Tuning a nanobody against a bacterial transcriptional repressor

The target is a bacterial transcriptional repressor, possibly a single domain of the full protein. The site is a mixed surface of helices, loops and strands, where hydrophobic side chains lie beside charged ones.

Target sequence: MSADLAELHHIADRRLRDATLVYTKGRRELVELLAGLTRPATMPELLELRPRLTQSSMYRNMTDLETVGVVQKVVGADDRTRYELAEDLIGHHHHSICTRCGAVDDFVVPARTEKTLEAALAKALGDSGFQPTGHRLDVVGVCASCS

Starting nanobody (VHH): EVQLVESGGGVVQPGGSLRLSCAASGFGSRLRNMYWYRQAAGIERELIASIVGLLPAEYVDSVKGRFTISRDNSENTMYLQMNSLRAEDTGLYYCARGSGLSLRPLEISESEIDYWGQGTLVTVSS

Predicted starting complex, target first:
């Protein structure tokens, strides 16, 4: 097991324990499933990948993992909820959302460009007194499959 | 769009080492569904290694223990460290990106690859 995966399990365990929850085998299996994703996934997609996990168990575990900040939700243009590991675990990223099929994918912007974006946002906020702690950016469009 | 460029190939003696690079450019994934393939002359391209998500890298038996994938997300670059090279390792090495939600590491179909690099040649000559 790589150090990254072991550290992920350690963090998840700690966050659940801080909330008086237990890092059960089912929750560990779900975190490992999420760790293998290339993009946010819907509940049906997750169940297809792990048919041995029941829907009720996965929903309960996902809710608890989201509550403690291990999992986050992304809603696509199809109004279907998708799940991924939280940004502070997998790194800063953005989402592309297809308006025709609802597909949600993630992408990264080079660090230099992120710094330029953050500087532009800070300049636009000016002397407003608003103190930003981050940003979220979705790109809305049409995916290759739909075009 | 994603562009993949391999580098680091060359001529090396048996037992030697090479480090290949795969630089990704443009908007793209965070190197979470990446693969190394190789193709010897007259043979079909074969999958040799993969890294998917945050899961440990996987290797085919013929390279396990000798080859190691690593990533530098700050440079959007994947590496393949090749040690203890053998004559049968000679071939054109490609990096590739898969398109699926959660790809099977060593059982991926080439139809599930959406981007290929141009390849970098590795020659192991005695």

Numbering runs sequentially along each chain rather than by an antibody scheme, and CDR1, CDR2 and CDR3 are the nanobody's binding loops. All structures and binding verdicts here are computed, not measured. In each round, a script mutates the best design so far, called the template.

1. Q: What does p.Pro105Gly do in CDR3? A: Predicted binding is essentially unchanged, and the template stays. Glycine allows far more backbone freedom than proline, but neither residue keeps a consistent contact with the target.

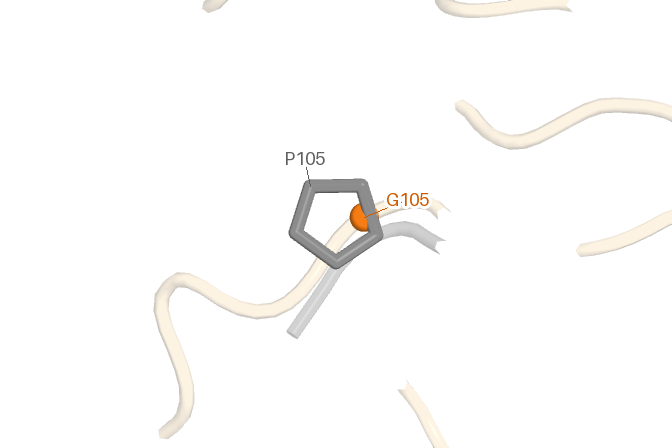
The p.Pro105Gly site, with no target residue near enough to draw; close-ups show old side chains in gray, new ones in orange and target residues in blue. Dashes in these pictures mark polar contacts in a single prediction; some don't hold up in repeat predictions, and the text doesn't count them.

2. Q: How do p.Arg30Gln, p.Gly53Tyr and p.Leu101Tyr, one in each CDR, fare together? A: The variant scores far below the template and is dropped. In the template, Arg30 forms a salt bridge with target Asp106, Gly53 grazes target Ala35 to Leu37, and Leu101 nestles among target Leu37, Arg39, Ala41, Glu45 and Leu49. Losing a charge or adding two large rings could spoil this fit, but the variant cannot be placed reliably, and no single mutation can be blamed.

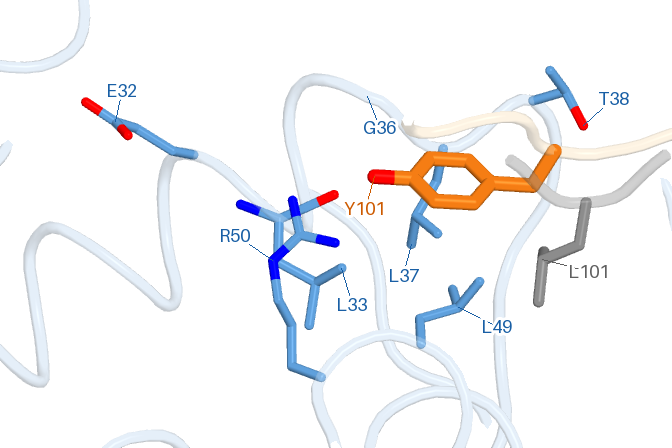
The p.Leu101Tyr mutation, overlaid on the template's pose, among target residues including Leu33, Leu37, Thr38 and Leu49.

3. Q: What follows from p.Asn33Ala in CDR1? A: The modelled interface improves, and this becomes the template. Asn33 rests against target Thr38, which the smaller alanine only brushes. The gains appear in CDR2, where Leu54 now meets target Ile90 and Pro56 meets target Leu5. Trimming one side chain may let the nanobody settle into these hydrophobic contacts.

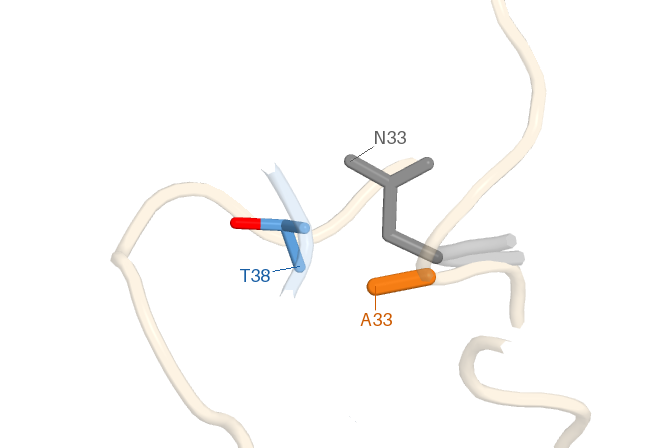
The p.Asn33Ala mutation beside target Thr38.

4. Q: What is the effect of p.Arg30Phe in CDR1? A: It scores level with the template and is not kept. Arginine lies against target His93 and Val108 and pairs with target Asp106, whereas phenylalanine finds no lasting partner. The contacts do not explain why that loss costs so little.

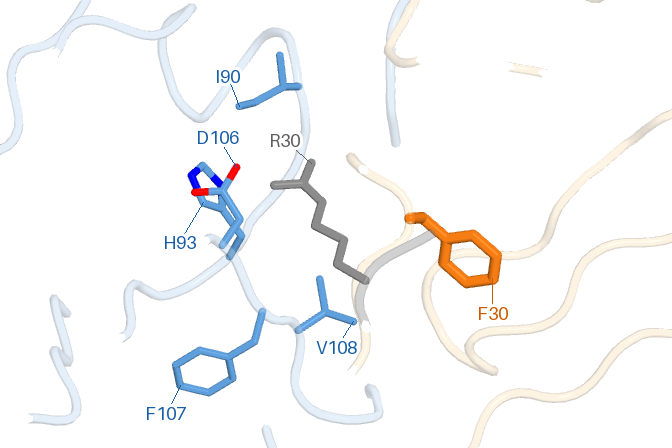
The p.Arg30Phe mutation with target Ile90, His93 and Asp106 to Val108.

5. Q: How does CDR2 respond to p.Leu55Arg? A: Predicted binding is much weaker, so leucine stays. Leu55 covers target Ala35 and Gly36 at the end of a helix. Arginine keeps only the Gly36 contact, and the binder's neighbouring Leu54 loses target Ile90. A long, charged side chain probably suits this small nonpolar patch poorly.

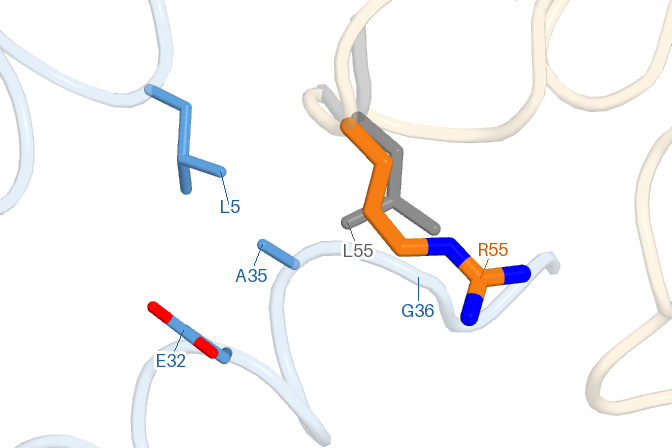
The p.Leu55Arg mutation near target Leu5, Glu32, Ala35 and Gly36.

6. Q: What comes of p.Phe27Asn in CDR1? A: It gives a better predicted binder and a new template. Phe27 leans on target Ser96, while asparagine holds no regular contact. Meanwhile, the binder's Arg30 adds a contact with target Phe107. Removing the ring may let the loop sit more comfortably along that target strand.

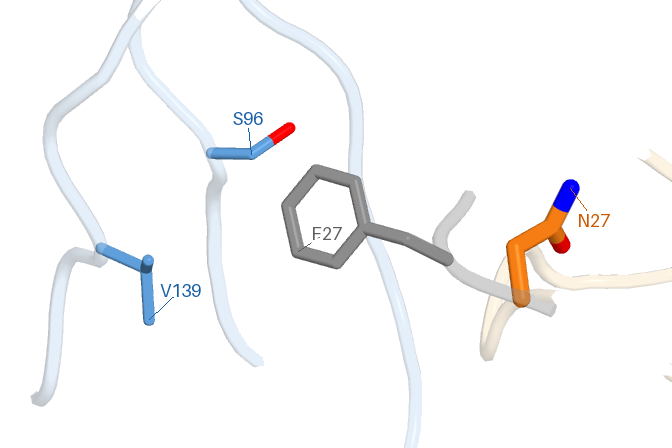
The p.Phe27Asn mutation with target Ser96 and Val139.

7. Q: What happens when p.Arg32Ile in CDR1 joins p.Leu55Trp and p.Pro56Phe in CDR2? A: The modelled interface deteriorates sharply, and the template stands. Its Arg32 forms a hydrogen bond with the backbone of target Leu37 and a salt bridge with target Asp106, neither of which an isoleucine side chain can make. The new rings might also crowd target Ala35, Gly36 and Leu5, where the binder's Leu55 and Pro56 rest. With no trustworthy pose for the triple mutant, these remain guesses.

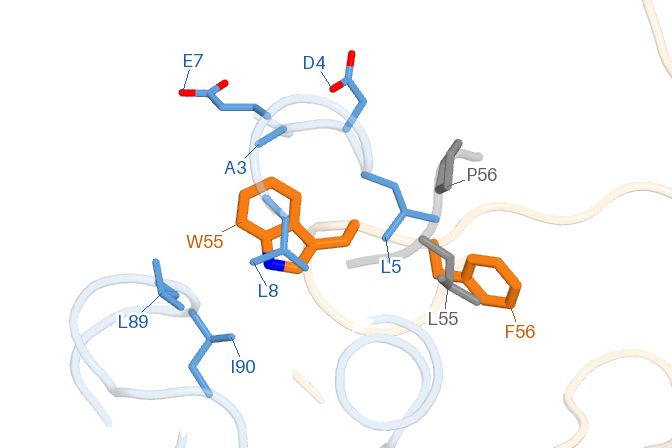
The p.Leu55Trp and p.Pro56Phe mutations near target residues including Leu5, Leu8, Leu89 and Ile90.

8. Q: What does p.Arg30Phe do now that the template carries Asn27? A: It scores far below the template and is discarded. The ring touches target Asp106, Phe107 and Val108, but gives up target His93 and the salt bridge. The binder's Arg32 gains a salt bridge with target Glu84, yet Leu54 loses its packing against target Ala35, and Leu101 loses its backbone hydrogen bonds to target Thr38. A mutation that is neutral in round 4 here seems to unsettle the other two loops.

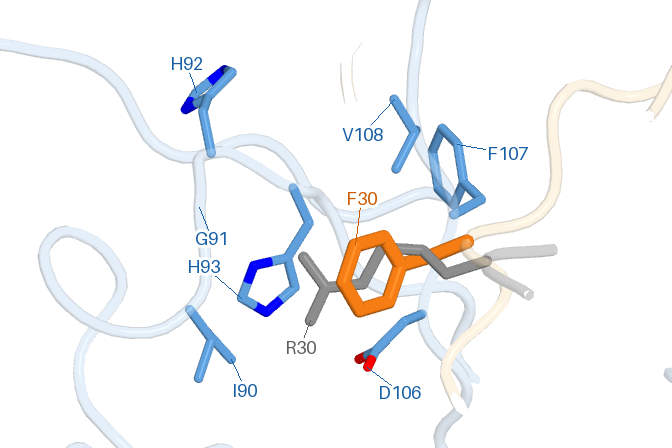
The p.Arg30Phe mutation with target Ile90 to His93 and Asp106 to Val108.

9. Q: How do p.Gly28Ser, p.Ser29Ile and p.Arg30Phe behave together in CDR1? A: Predicted binding is stronger, and all three enter the template. Position 28 trades a backbone hydrogen bond with target Val108 for packing against target Phe107, while position 29 goes from faint contact to nothing persistent. Phe30 lies against target Ile90, His93, Asp106 and Val108, without arginine's salt bridge. The binder's Arg32 leaves target Leu37, Thr38 and Asp106 to pair with Asp105. Only positions 28 and 29 differ from the round 8 variant, so one or both probably help the loop accommodate the ring.

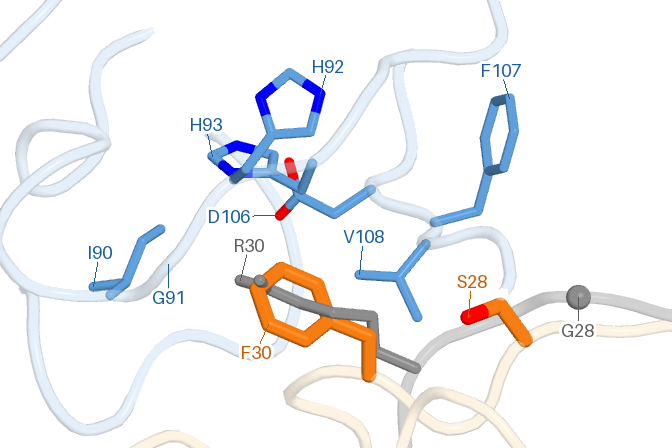
The p.Arg30Phe and p.Gly28Ser mutations with target Ile90 to His93 and Asp106 to Val108.

10. Q: What does p.Gly53Val do in CDR2? A: The result is a far poorer predicted binder, and glycine stays. Gly53 just skims target Ala35 and Leu37, and the valine variant has no dependable placement. There may be no room for a branched side chain, or the loop may need backbone angles that only glycine adopts easily.

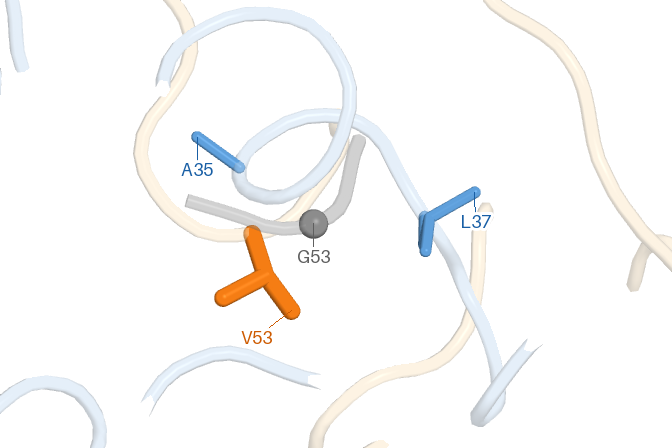
The p.Gly53Val mutation beside target Ala35 and Leu37.

11. Q: And p.Leu54Ile, one position along? A: Predicted binding holds about steady, so the template is retained. Both residues form a backbone hydrogen bond with target Ala35 and sit against Ala35 and Ile90. Isoleucine also reaches target Leu85, and the binder's Arg32 gains a hydrogen bond to the backbone of target Thr38. Extra contacts need not mean a better design, and either aliphatic side chain appears to serve.

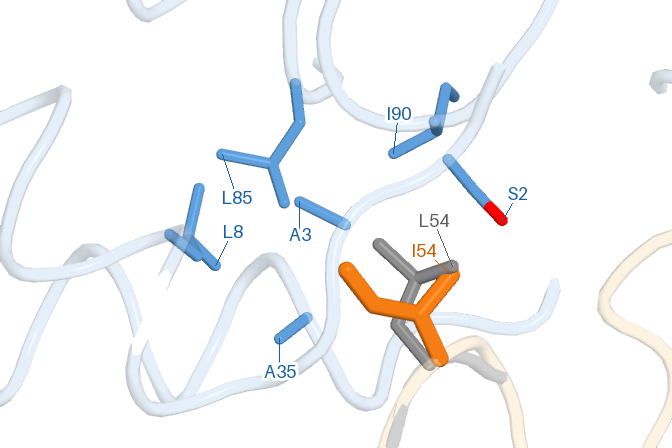
The p.Leu54Ile mutation among target residues including Leu8, Ala35, Leu85 and Ile90.

12. Q: What results from p.Phe30Leu and p.Arg32Leu in CDR1 with p.Gly100Met in CDR3? A: Predicted binding is far weaker, and none is kept. The set removes the ring lying against target Ile90 and His93, along with the charge paired with target Asp105. It also adds bulk where the binder's backbone bonds to target Thr38. No convincing pose emerges, and the three effects cannot be separated.

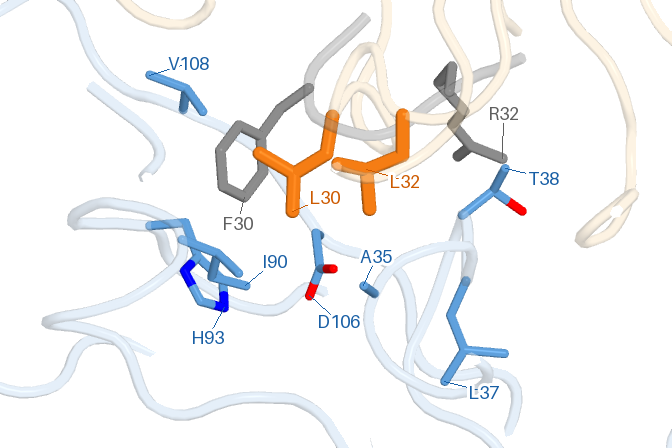
The p.Phe30Leu and p.Arg32Leu mutations with target residues including Thr38, Ile90, His93 and Asp106.

13. Q: How does p.Leu31Arg fare in CDR1? A: It scores on a par with the template, which stays. Leucine makes only glancing contact with target Leu37, Thr38, Ile90 and Asp106. Arginine presses against target Thr38, Arg39 and Glu84 and forms salt bridges with Glu84 and Asp106. The cost of stripping water from these charges may cancel the benefit of pairing them.

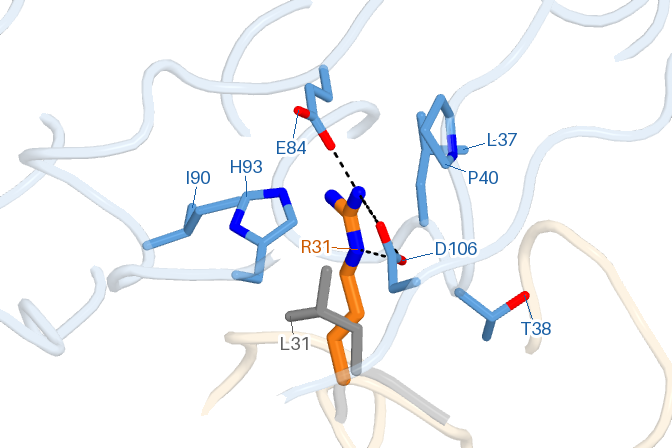
The p.Leu31Arg mutation with target residues including Thr38, Glu84 and Asp106.

14. Q: What about p.Phe30Leu and p.Arg32His in CDR1, plus p.Gly53Met and p.Pro56Val in CDR2? A: The modelled interface deteriorates badly, and the set is dropped. It alters the residues that meet target Ile90, Asp105 and Leu5, and the new pose is too uncertain to read. Round 10 makes the loss of the binder's Gly53 a plausible cause, though any of the four may contribute.

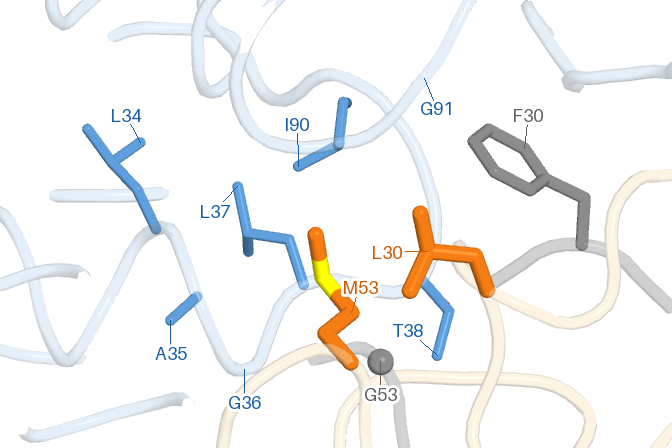
The p.Phe30Leu and p.Gly53Met mutations with target Leu34 to Thr38, Ile90 and Gly91.

15. Q: What does p.Leu31Met in CDR1 do alongside p.Gly100Arg, p.Ser102Asp and p.Leu103Gly in CDR3? A: The variant scores above the template, and all four are carried forward. Met31 settles against target Ile90, which leucine only brushes. Arg100 preserves the backbone hydrogen bond to target Thr38, and Asp102 touches target Leu49 as serine does. Leu103 has no stable partner, but Gly103 forms a backbone hydrogen bond with target Gly36. The binder's Val52 also reaches that glycine, while Leu54 stops packing against target Ala35. A closer fit at target Ile90 and Gly36 may explain the gain, but no mutation can take the credit alone.

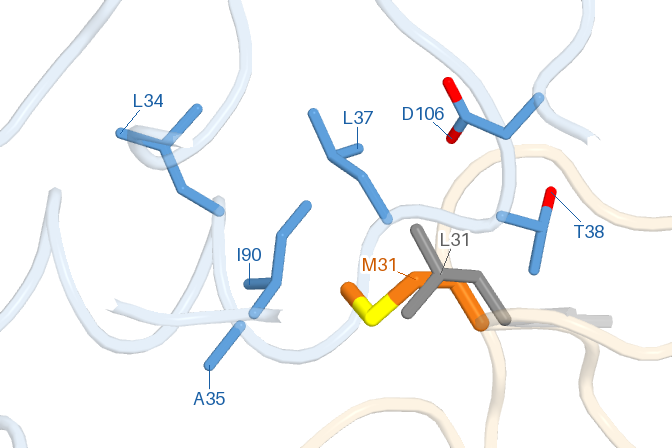
The p.Leu31Met mutation among target residues including Leu37, Thr38, Ile90 and Asp106.

The round 15 design is the best overall, with a confidently modelled interface and far stronger predicted binding than the starting nanobody.

Final sequence: EVQLVESGGGVVQPGGSLRLSCAASGNSIFMRAMYWYRQAAGIERELIASIVGLLPAEYVDSVKGRFTISRDNSENTMYLQMNSLRAEDTGLYYCARGSRLDGRPLEISESEIDYWGQGTLVTVSS

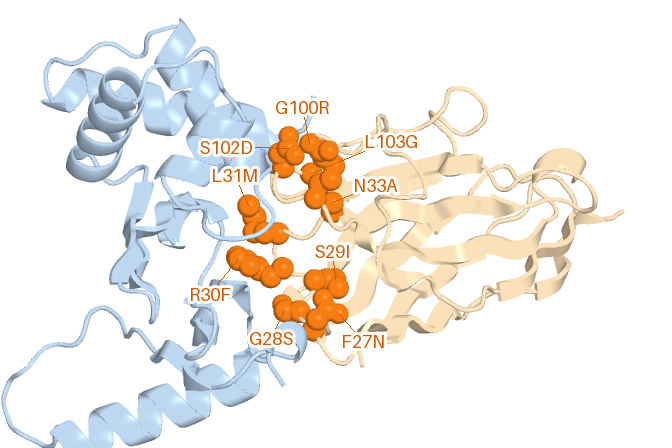
The final complex, with the target in pale blue, the binder in pale orange and side chains that differ from the start as orange spheres.

What does this target want from a binder? The predictions favor backbone hydrogen bonds to target Ala35, Gly36 and Thr38, supplied by binder positions 54, 100, 101 and 103. Around these they favor aliphatic side chains: leucine or isoleucine at 54 facing target Ile90, and Leu55 over target Ala35 and Gly36. The binder's Leu101, wedged between target Leu37 and Leu49, and Pro56, beside target Leu5, complete this surface, though neither is tested alone.

In CDR1, the favored combination has small side chains at 27 and 33, Phe30 and Met31 against target Ile90, and Arg32 paired with an aspartate on the target's strand. Phe30 belongs to an improved design only when Ser28 and Ile29 accompany it, so these three are best treated as a unit.

The predictions argue against bulk at binder position 53 and arginine at 55. More tentatively, they warn against replacing Arg32, since every variant lacking it scores far lower but carries other mutations too. Extra salt bridges from position 31 bring no predicted gain, which suggests putting close fit ahead of added charge.